# Reading an antibody interface with RaiA

The surface this antibody Fv comes to cover is a stretch of β-strands and neighbouring loops on RaiA, a ribosome-associated translation inhibitor from Bacteroidota. All structures here are computed, and each effect comes from comparing predicted interfaces rather than from measurement.

Target sequence: MNVQIQTVHFDADSKLIDHVNKKIQKLNTFYDRIVSVDVFLKLDNFAHQIKDKTAEIRVRIPRQDLFVKHESKSFEESFDLAFDSLVNQVKRKKEKKFQ

Starting design: VH: QVQLVQSGAEVKKPGASVKVSCKAFGYTDTFSEIHWVRQAPGQGLEWVGWIYMSSGNTNYAQKFQGRVTMTRDTSISTAYMELSRLRSDDTAVYYCARGSADPDLPRVLEYWGQGTMVTVSS VL: DIQMTQSPSSVSASVGDRVTIACRASQSIDDYLNWYQQRPGKAPQLLIYAASTLQSGVPSRFSGSGSGTDFTLTINSLQPEDFATYYCQQRFDFPLTFGGGTKLEIK

Structure prediction before any mutation:
């Protein structure tokens, strides 16, 4: 599983990066044919925006790409909420296939 | 309309490298994947690999691992494929193709470049 | 790797005929199958995805069917511009693999 984390308009500390990597590695417990994962952490430059920290996650599997996005006032919260949405999508796709 | 335009034909000697470009015109989603597919003269289609334009993530067919490098320049919407240590059996037309941006339809090759003939001869 | 086997390797037919091309996968690929048309000297073009769904702009005389391991491409009322080679391709697993092609010649 090939994982890339990109930051846009800010410098992420190692604690945030380690948190992201740790959670992404758990995706293999839900689906074993993941090809790659891209995580984008973006600081929005629009003036007066309170929820200006976006986490986007894209997962590539042979038959399906999954995409989730969340915005909040912190990157850890945005990533955790996006990751929870992603896990739910992975579980629902797996259940439909083996019905 | 999405259009893919590739660089011109190349003639190379065995042992050399070639770099083919693929420029996208029209509406290009940053989440698009670009595939490379080759076709030797009189032969069928062979998948080489792909690059994800937004991240630069790549996936290569095992046959080409260690000899192919795929890169991109998002500022000019261009993907590149470089093949090294060329042999005569690398003589082929090399196509780039855009995969669907629809997450339910990945690896559906909707648009193709015109192809780039690469001839490897001594 | 998933092998894709096409038959026949070539076929000759007249304008107006109905032509059927077969594609077989070495394992079940559900409906994760695409069909491409390649006219002489041209790049391939997508005709059908998900085994049976026509790509936008493809004439309704083209149809696809099948699931699992056995698939067919059918051309009803063959036209002169349908002279081409047809390829199936699976997207069920990596590496992506293509059938060997079927060359359609019009008499």
């Amino acid at each position: 599983m090939n994982v890339q984390i990109q930051t846009v308009h800010f410098d992420a500390d190692s604690k945030l990066i380690d948190h992201v990597n740790k959670k992404i590695q758990k995706l293999n417990t839900f689906y074993d044919r993941i090809v790659s994962v891209d995580v984008f952490l973006k600081l929005d430059n629009f003036a007066h925006q309170i929820k200006d920290k976006t986490a986007e996650i894209r997962v590539r599997i042979p038959r399906q790409d999954l995409f989730v996005k969340h915005e909040s006032k912190s990157f850890e919260e945005s990533f955790d909420l996006a990751f929870d949405s992603l896990v739910n999508q992975v579980k629902r796709k797996k259940e439909k296939k083996f019905q | 309309q999405v259009q893919l335009v590739q660089s011109g034909a190349e003639v190379k000697k065995p042992g050399a490298s070639v770099k083919v470009s693929c420029k996208a015109f029209g509406y290009t989603d940053t989440f698009s994947e670009i595939h490379w597919v080759r076709q030797a003269p009189g032969q069928g289609l062979e998948w080489v690999g792909w690059i994800y334009m937004s991240s630069g993530n790549t996936n290569y067919a095992q046959k080409f691992q260690g000899r192919v490098t795929m890169t991109r320049d998002t500022s000019i919407s261009t993907a590149y494929m470089e093949l090294s240590r060329l042999r005569s059996d690398d003589t082929a037309v090399y196509y780039c193709a855009r995969g669907s941006a629809d997450p339910d339809l990945p690896r559906v090759l909707e648009y193709w470049g015109q192809g780039t003939m690469v001839t490897v001869s001594s | 790797d998933i092998q894709m086997t096409q038959s026949p390797s070539s076929v000759s037919a007249s304008v107006g005929d109905r032509v059927t091309i077969a594609c077989r996968a070495s394992q079940s690929i559900d409906d994760y199958l695409n069909w491409y048309q390649q006219r002489p000297g041209k790049a391939p073009q997508l005709l059908i995805y998900a085994a049976s769904t026509l790509q936008s702009g493809v004439p309704s005389r083209f149809s696809g069917s099948g699931s699992g391991t056995d698939f067919t491409l059918t051309i009803n009322s063959l036209q002169p511009e349908d002279f081409a080679t047809y390829y199936c391709q699976q997207r069920f697993d990596f590496p992506l693999t293509f059938g060997g092609g079927t060359k359609l010649e019009i008499k």

Binder residues are marked VH or VL and numbered sequentially along each chain. The starting design is the first running best, and it has no reliably predicted position on RaiA.

## Step 1

Is the VH P106->L + VL Y32->E variant predicted to bind RaiA more tightly than the running best? The original residues, in CDR-H3 and CDR-L1, have no assignable contacts.

No; predicted binding is weaker, and placement stays uncertain. Losing either a rigid proline or an aromatic face could be responsible.

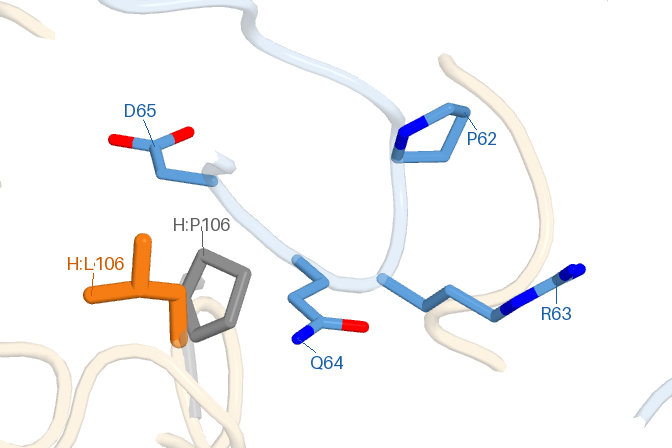
VH P106->L near target P62, R63, Q64 and D65, with the old side chain gray, the new one orange and target residues blue. Here and below, any dashes link polar atoms that lie close in one sampled model; the text goes by what most predictions agree on, which may be fewer bonds.

## Step 2

True or false: VL R91->K, at a CDR-L3 arginine whose partners are unknown, gives weaker predicted binding than the running best.

True, it is predicted to bind less tightly, again without a dependable pose. Lysine keeps the charge, so arginine's shape or hydrogen bonding may matter.

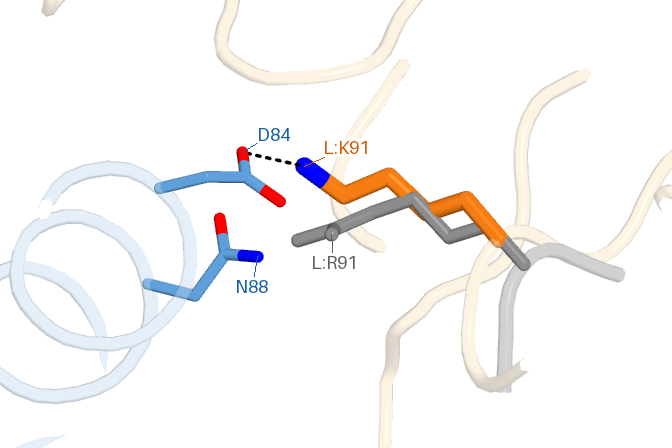
VL R91->K with target D84 and N88, the old binder overlaid on the new pose.

## Step 3

Would VH D104->S, at a CDR-H3 position with no established contacts, strengthen the modelled grip?

No, predicted binding stays roughly where it was. The pose remains unsettled, but the negative charge seems dispensable here.

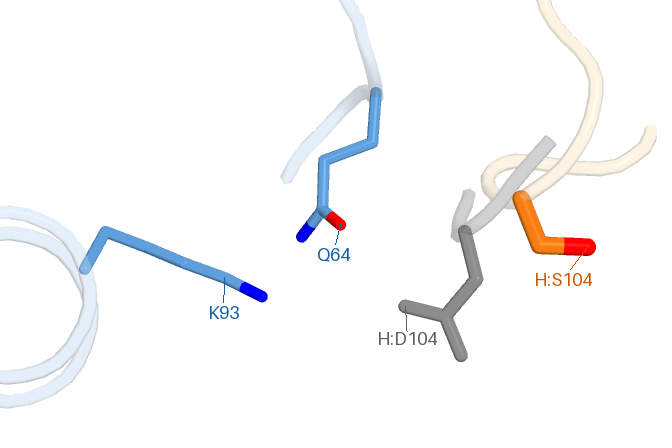
VH D104->S with target Q64 and K93.

## Step 4

How does VH S55->M + VL D93->A affect recognition of RaiA? Neither the CDR-H2 serine nor the CDR-L3 aspartate has a known partner.

Predicted recognition suffers. Two polar side chains become nonpolar, but with no trustworthy pose and two substitutions, the cause stays open.

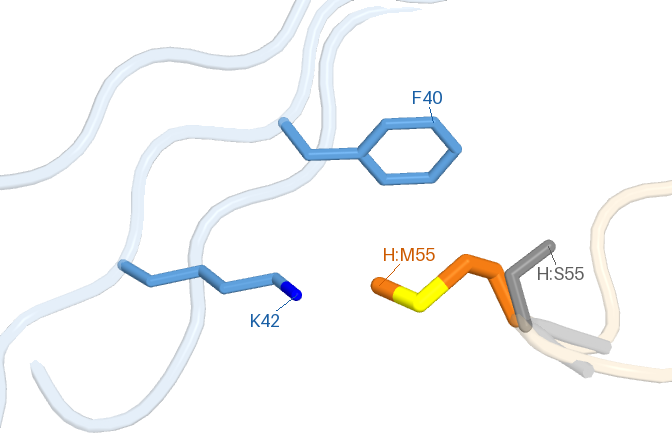
VH S55->M with target F40 and K42, the old binder overlaid on the new pose.

## Step 5

Is there any predicted binding benefit from VH P106->D + VL F92->Q, at CDR-H3 and CDR-L3 positions whose contacts are unresolved?

None; the pair is a predicted liability, and placement remains doubtful. As in step 1, the proline and an aromatic ring go together, so neither can be singled out.

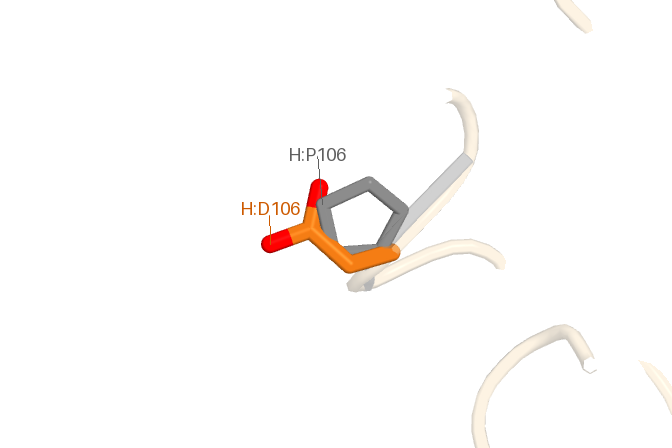
VH P106->D, the old binder overlaid on the new pose, with no target residue close enough to draw.

## Step 6

Would VH P103->K + VL R91->W make a stronger or a weaker candidate? Neither original residue, in CDR-H3 or CDR-L3, can be placed against the target.

Weaker, the prediction suggests. No reliable contacts explain it, though this is another setback involving the loss of VL R91.

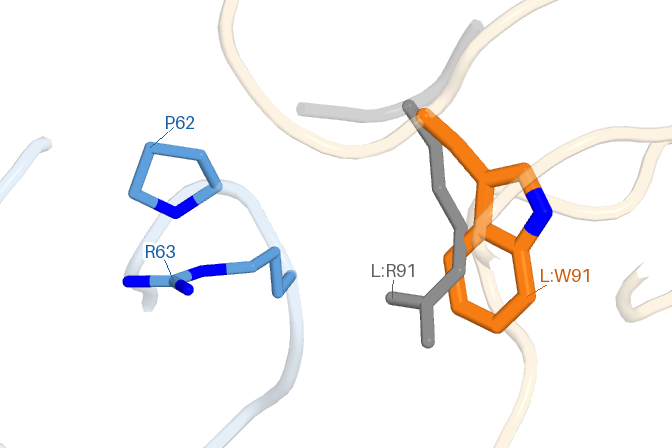
VL R91->W with target P62 and R63.

## Step 7

Is VH D104->Q + VL F92->W, again at positions without defined partners, predicted to bind more tightly than the running best?

No, predicted binding is essentially unchanged, and the pose is still unclear. The acid again looks dispensable, and one aromatic ring may stand in for another. The starting design remains the running best.

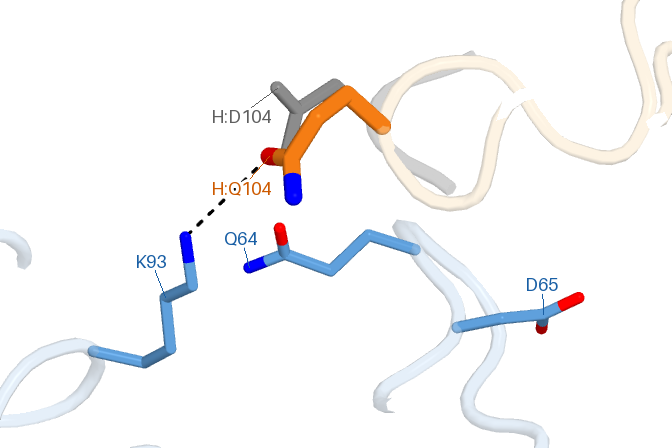
VH D104->Q with target Q64, D65 and K93.

## Step 8

True or false: VH E33->D + VL F92->Y, at CDR-H1 and CDR-L3 positions with undetermined contacts, loosens predicted binding.

False; it is predicted to bind more tightly and becomes the running best. The binder now has a credible pose, in which VL Y92 rests against target R63 and hydrogen-bonds to it through its own backbone. VH D33 has no consistent target contact.

The shorter acid or the added hydroxyl may help the loops settle. A backbone bond does not require tyrosine, however, so the contacts do not reveal which substitution matters.

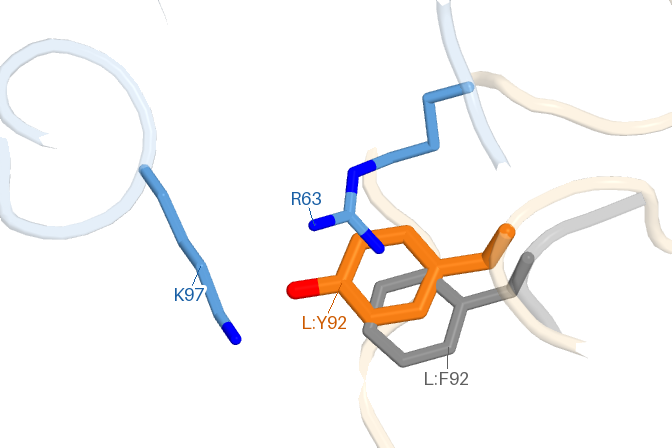
VL F92->Y with target R63 and K97.

## Step 9

Would VH S54->A + VL F94->Y strengthen the modelled grip? The backbone of VH S54 in CDR-H2 hydrogen-bonds to target Q6, while VL F94 in CDR-L3 lies against target V35 and P62.

Yes, predicted binding strengthens, and both substitutions carry forward. VH A54 exchanges that bond for contact with target F40, and VL Y94 keeps both partners. A methyl group plausibly suits the aromatic ring, though its contribution is not isolated. The gain comes despite VH D33 nearing the like-charged target D65 and VH F31 easing away from target R58.

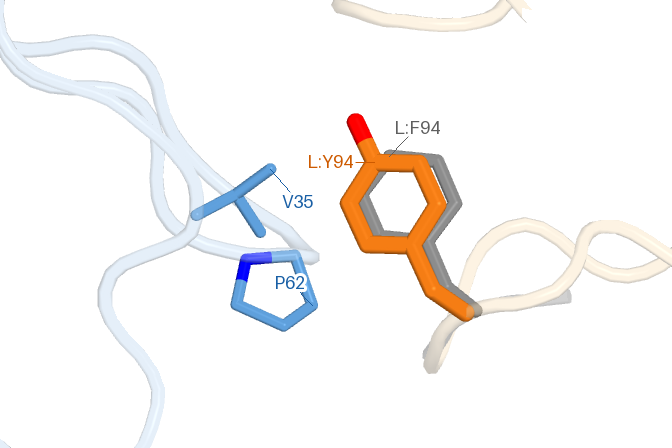
VL F94->Y with target V35 and P62.

## Step 10

What does VH N57->Y + VH T58->Q in CDR-H2 do to recognition? VH N57 hydrogen-bonds to target D38 and the backbone of target N2, and nestles against target Q4 and D38. The backbone of VH T58 also bonds to target N2.

Predicted recognition suffers badly, and the binder can no longer be placed reliably. A bulky tyrosine probably cannot reproduce asparagine's close polar fit, although the neighbouring substitution may contribute.

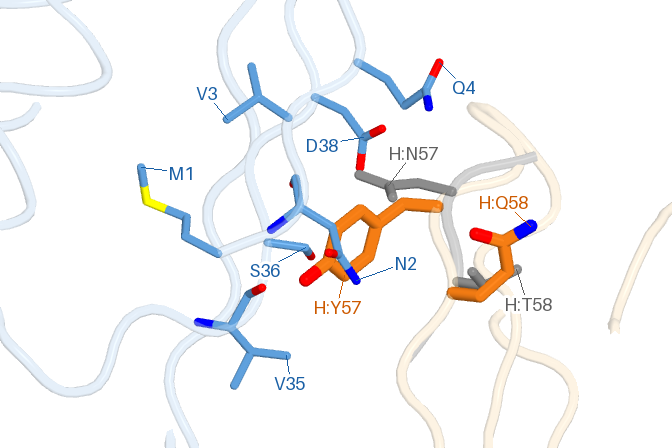
VH N57->Y + VH T58->Q overlaid on the earlier pose, with target M1, N2, V3, Q4, V35, S36 and D38.

## Step 11

Is any binding benefit expected from VH F31->E, where the CDR-H1 phenylalanine only grazes target R58?

Yes, a predicted benefit, and this variant becomes the running best. VH E31 forms a salt bridge with target R58. An acid likely suits this positively charged patch better than a ring that hardly reaches it.

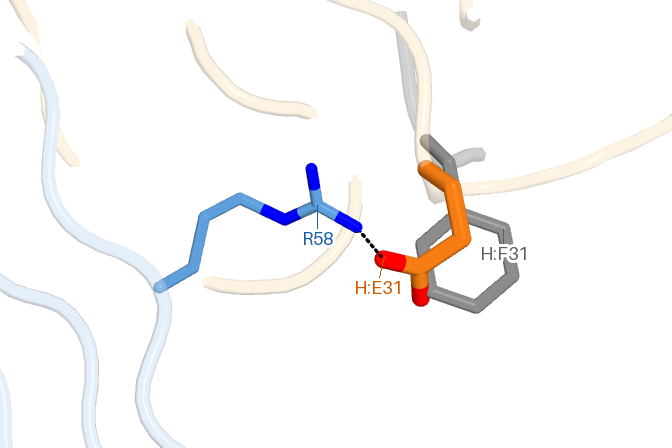
VH F31->E with target R58.

## Step 12

Would VH D29->F, at a CDR-H1 position with no lasting target contact, make a stronger or a weaker candidate?

Neither; it is predicted to be about equivalent and is not kept. The phenylalanine finds no partner either. The bridge between VH E31 and target R58 disappears at little apparent cost, suggesting that this particular pairing is not essential.

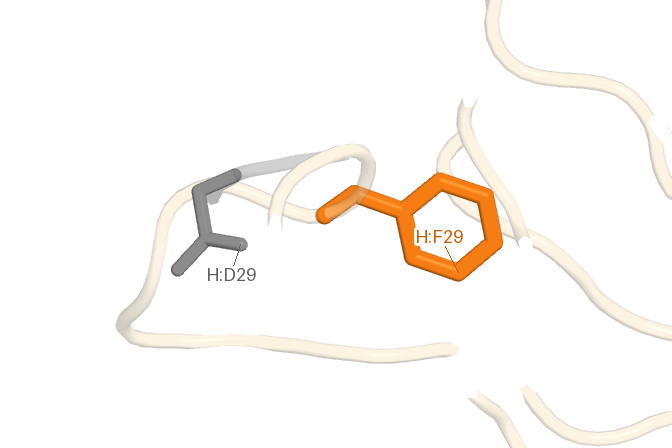
VH D29->F, with no target residue close enough to draw.

## Step 13

Is the VH M53->P variant predicted to bind more tightly than the running best? This CDR-H2 methionine makes no consistent contact with RaiA.

No, predicted binding is essentially unchanged, so methionine stays. Proline does not engage the target either, and the loop apparently tolerates its rigidity.

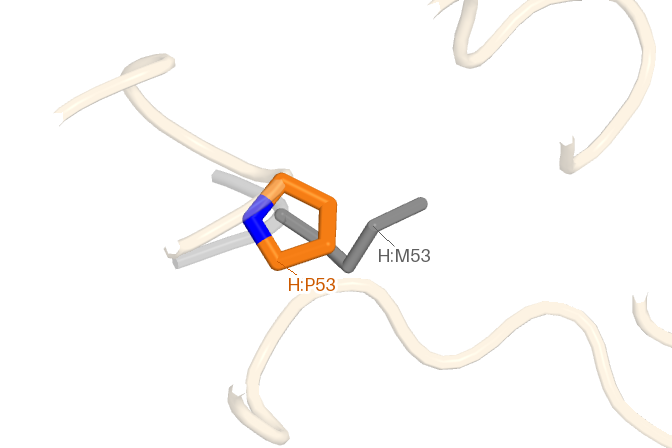
VH M53->P, with no target residue near enough to show.

## Step 14

True or false: VL R91->K weakens predicted binding in the running best, where the arginine hydrogen-bonds to the backbone of target R63.

True, it is predicted to bind less tightly. Lysine loses the bond and merely brushes target P62 and R63. As step 2 suggests, charge alone seems insufficient: arginine's longer reach and flat guanidinium group probably place a donor where the target backbone can accept it.

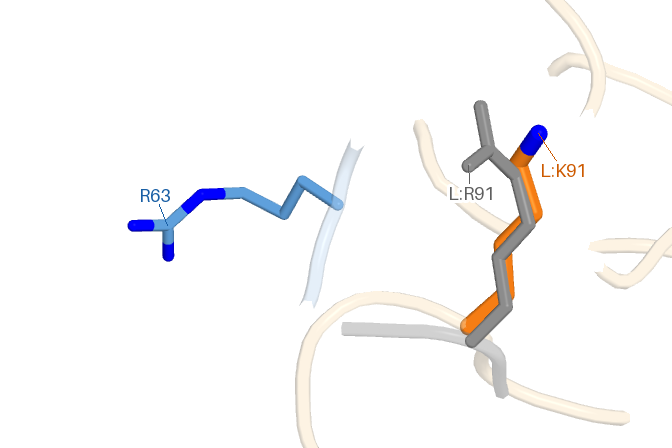
VL R91->K with target R63.

## Step 15

Would VH R107->D strengthen the modelled grip? This CDR-H3 arginine forms a salt bridge with target D65, hydrogen-bonds to the backbone of target I61 and P62, and sits near the like-charged target R60.

Yes, predicted binding strengthens, giving a new running best. VH D107 now forms a salt bridge with target R60. Elsewhere, VH D33 pairs with target R58, VH N57 bonds to the backbone of target V37, and the backbone of VH P103 bonds to target Q64.

The arginine's bonds go, as do the VH E31 bridge to target R58 and the contacts of VH Y52 with target R60 and VH P106 with target D65. Turning repulsion into attraction, with the accompanying rearrangement, likely outweighs those losses.

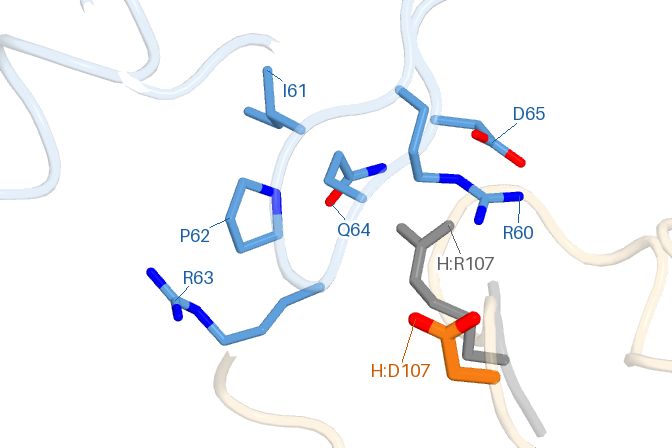
VH R107->D with target R60, I61, P62, R63, Q64 and D65.

## Step 16

How does VH N57->L affect recognition? The asparagine hydrogen-bonds to target D38 and the backbone of target N2 and V37, while fitting against target N2, Q4 and D38.

Predicted recognition suffers greatly. Leucine lies against the same neighbours but loses the hydrogen bonds, and a new bond from the VH S55 backbone to target Q4 does not compensate. Because leucine is similar in size, the amide is probably what matters, which also fits step 10.

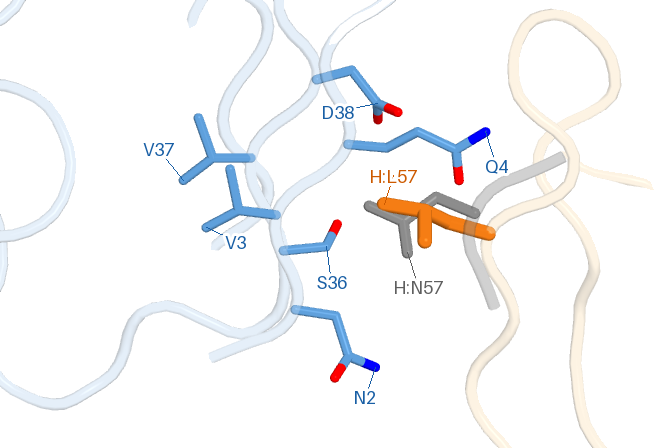
VH N57->L with target N2, V3, Q4, S36, V37 and D38.

## Step 17

Is there any predicted binding benefit from VL D93->L, where the CDR-L3 aspartate forms a salt bridge with target R33?

None; it is a severe predicted liability, leaving no dependable pose. Leucine cannot pair with a charge, so the lost bridge may be an anchor for VL. Step 4, which also removes this acid, agrees.

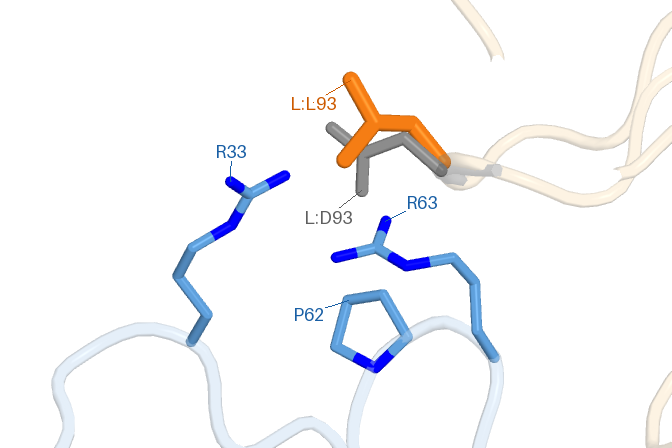
VL D93->L overlaid on the earlier pose, with target R33, P62 and R63.

## What RaiA wants from a binder

The overall best is the step 15 design, carrying VH F31->E + VH E33->D + VH S54->A + VH R107->D + VL F92->Y + VL F94->Y. It ranks far above the start and has a confidently predicted interface.

Final design: VH: QVQLVQSGAEVKKPGASVKVSCKAFGYTDTESDIHWVRQAPGQGLEWVGWIYMASGNTNYAQKFQGRVTMTRDTSISTAYMELSRLRSDDTAVYYCARGSADPDLPDVLEYWGQGTMVTVSS VL: DIQMTQSPSSVSASVGDRVTIACRASQSIDDYLNWYQQRPGKAPQLLIYAASTLQSGVPSRFSGSGSGTDFTLTINSLQPEDFATYYCQQRYDYPLTFGGGTKLEIK

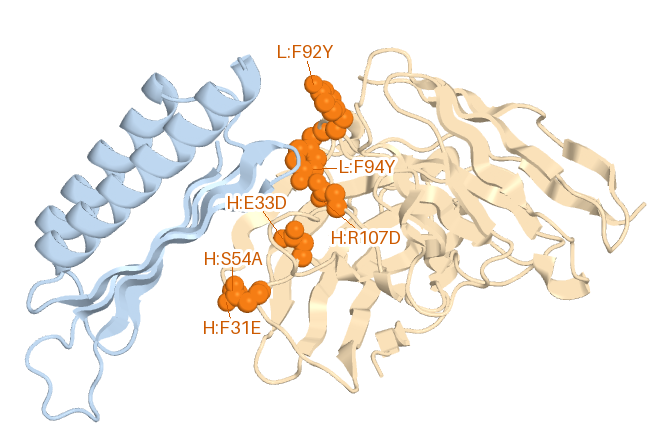
The whole final complex, with the target pale blue, the binder pale orange and side chains that differ from the start as orange spheres.

The predictions favor acids facing the target's arginines: VH D107 at target R60, VH D33 at target R58 and R60, and VL D93 at target R33. VH E31 is also favored over phenylalanine, although its salt bridge does not persist.

They also favor precise hydrogen bonding, with asparagine at VH 57 engaging target N2, V37 and D38, and arginine at VL 91 reaching the backbone of target R63.

Aromatic rings surround these bonds. VL Y32 and VL Y92 meet target R63, VL Y94 meets target V35 and R60, VH W50 covers target R60, and VH Y52 covers target D38 and R58. VH S55 bonds to target Q6 and D38, while VH P103 and VH P106 lie along target R63 to D65. None of these is tested alone, so their individual importance is less certain.

VH 29, VH 53 and, in the starting design, VH 104 tolerate the substitutions tried. The predictions disfavor arginine at VH 107 and lysine at VL 91, and they weigh most heavily against hydrophobic replacements for VH N57 or VL D93.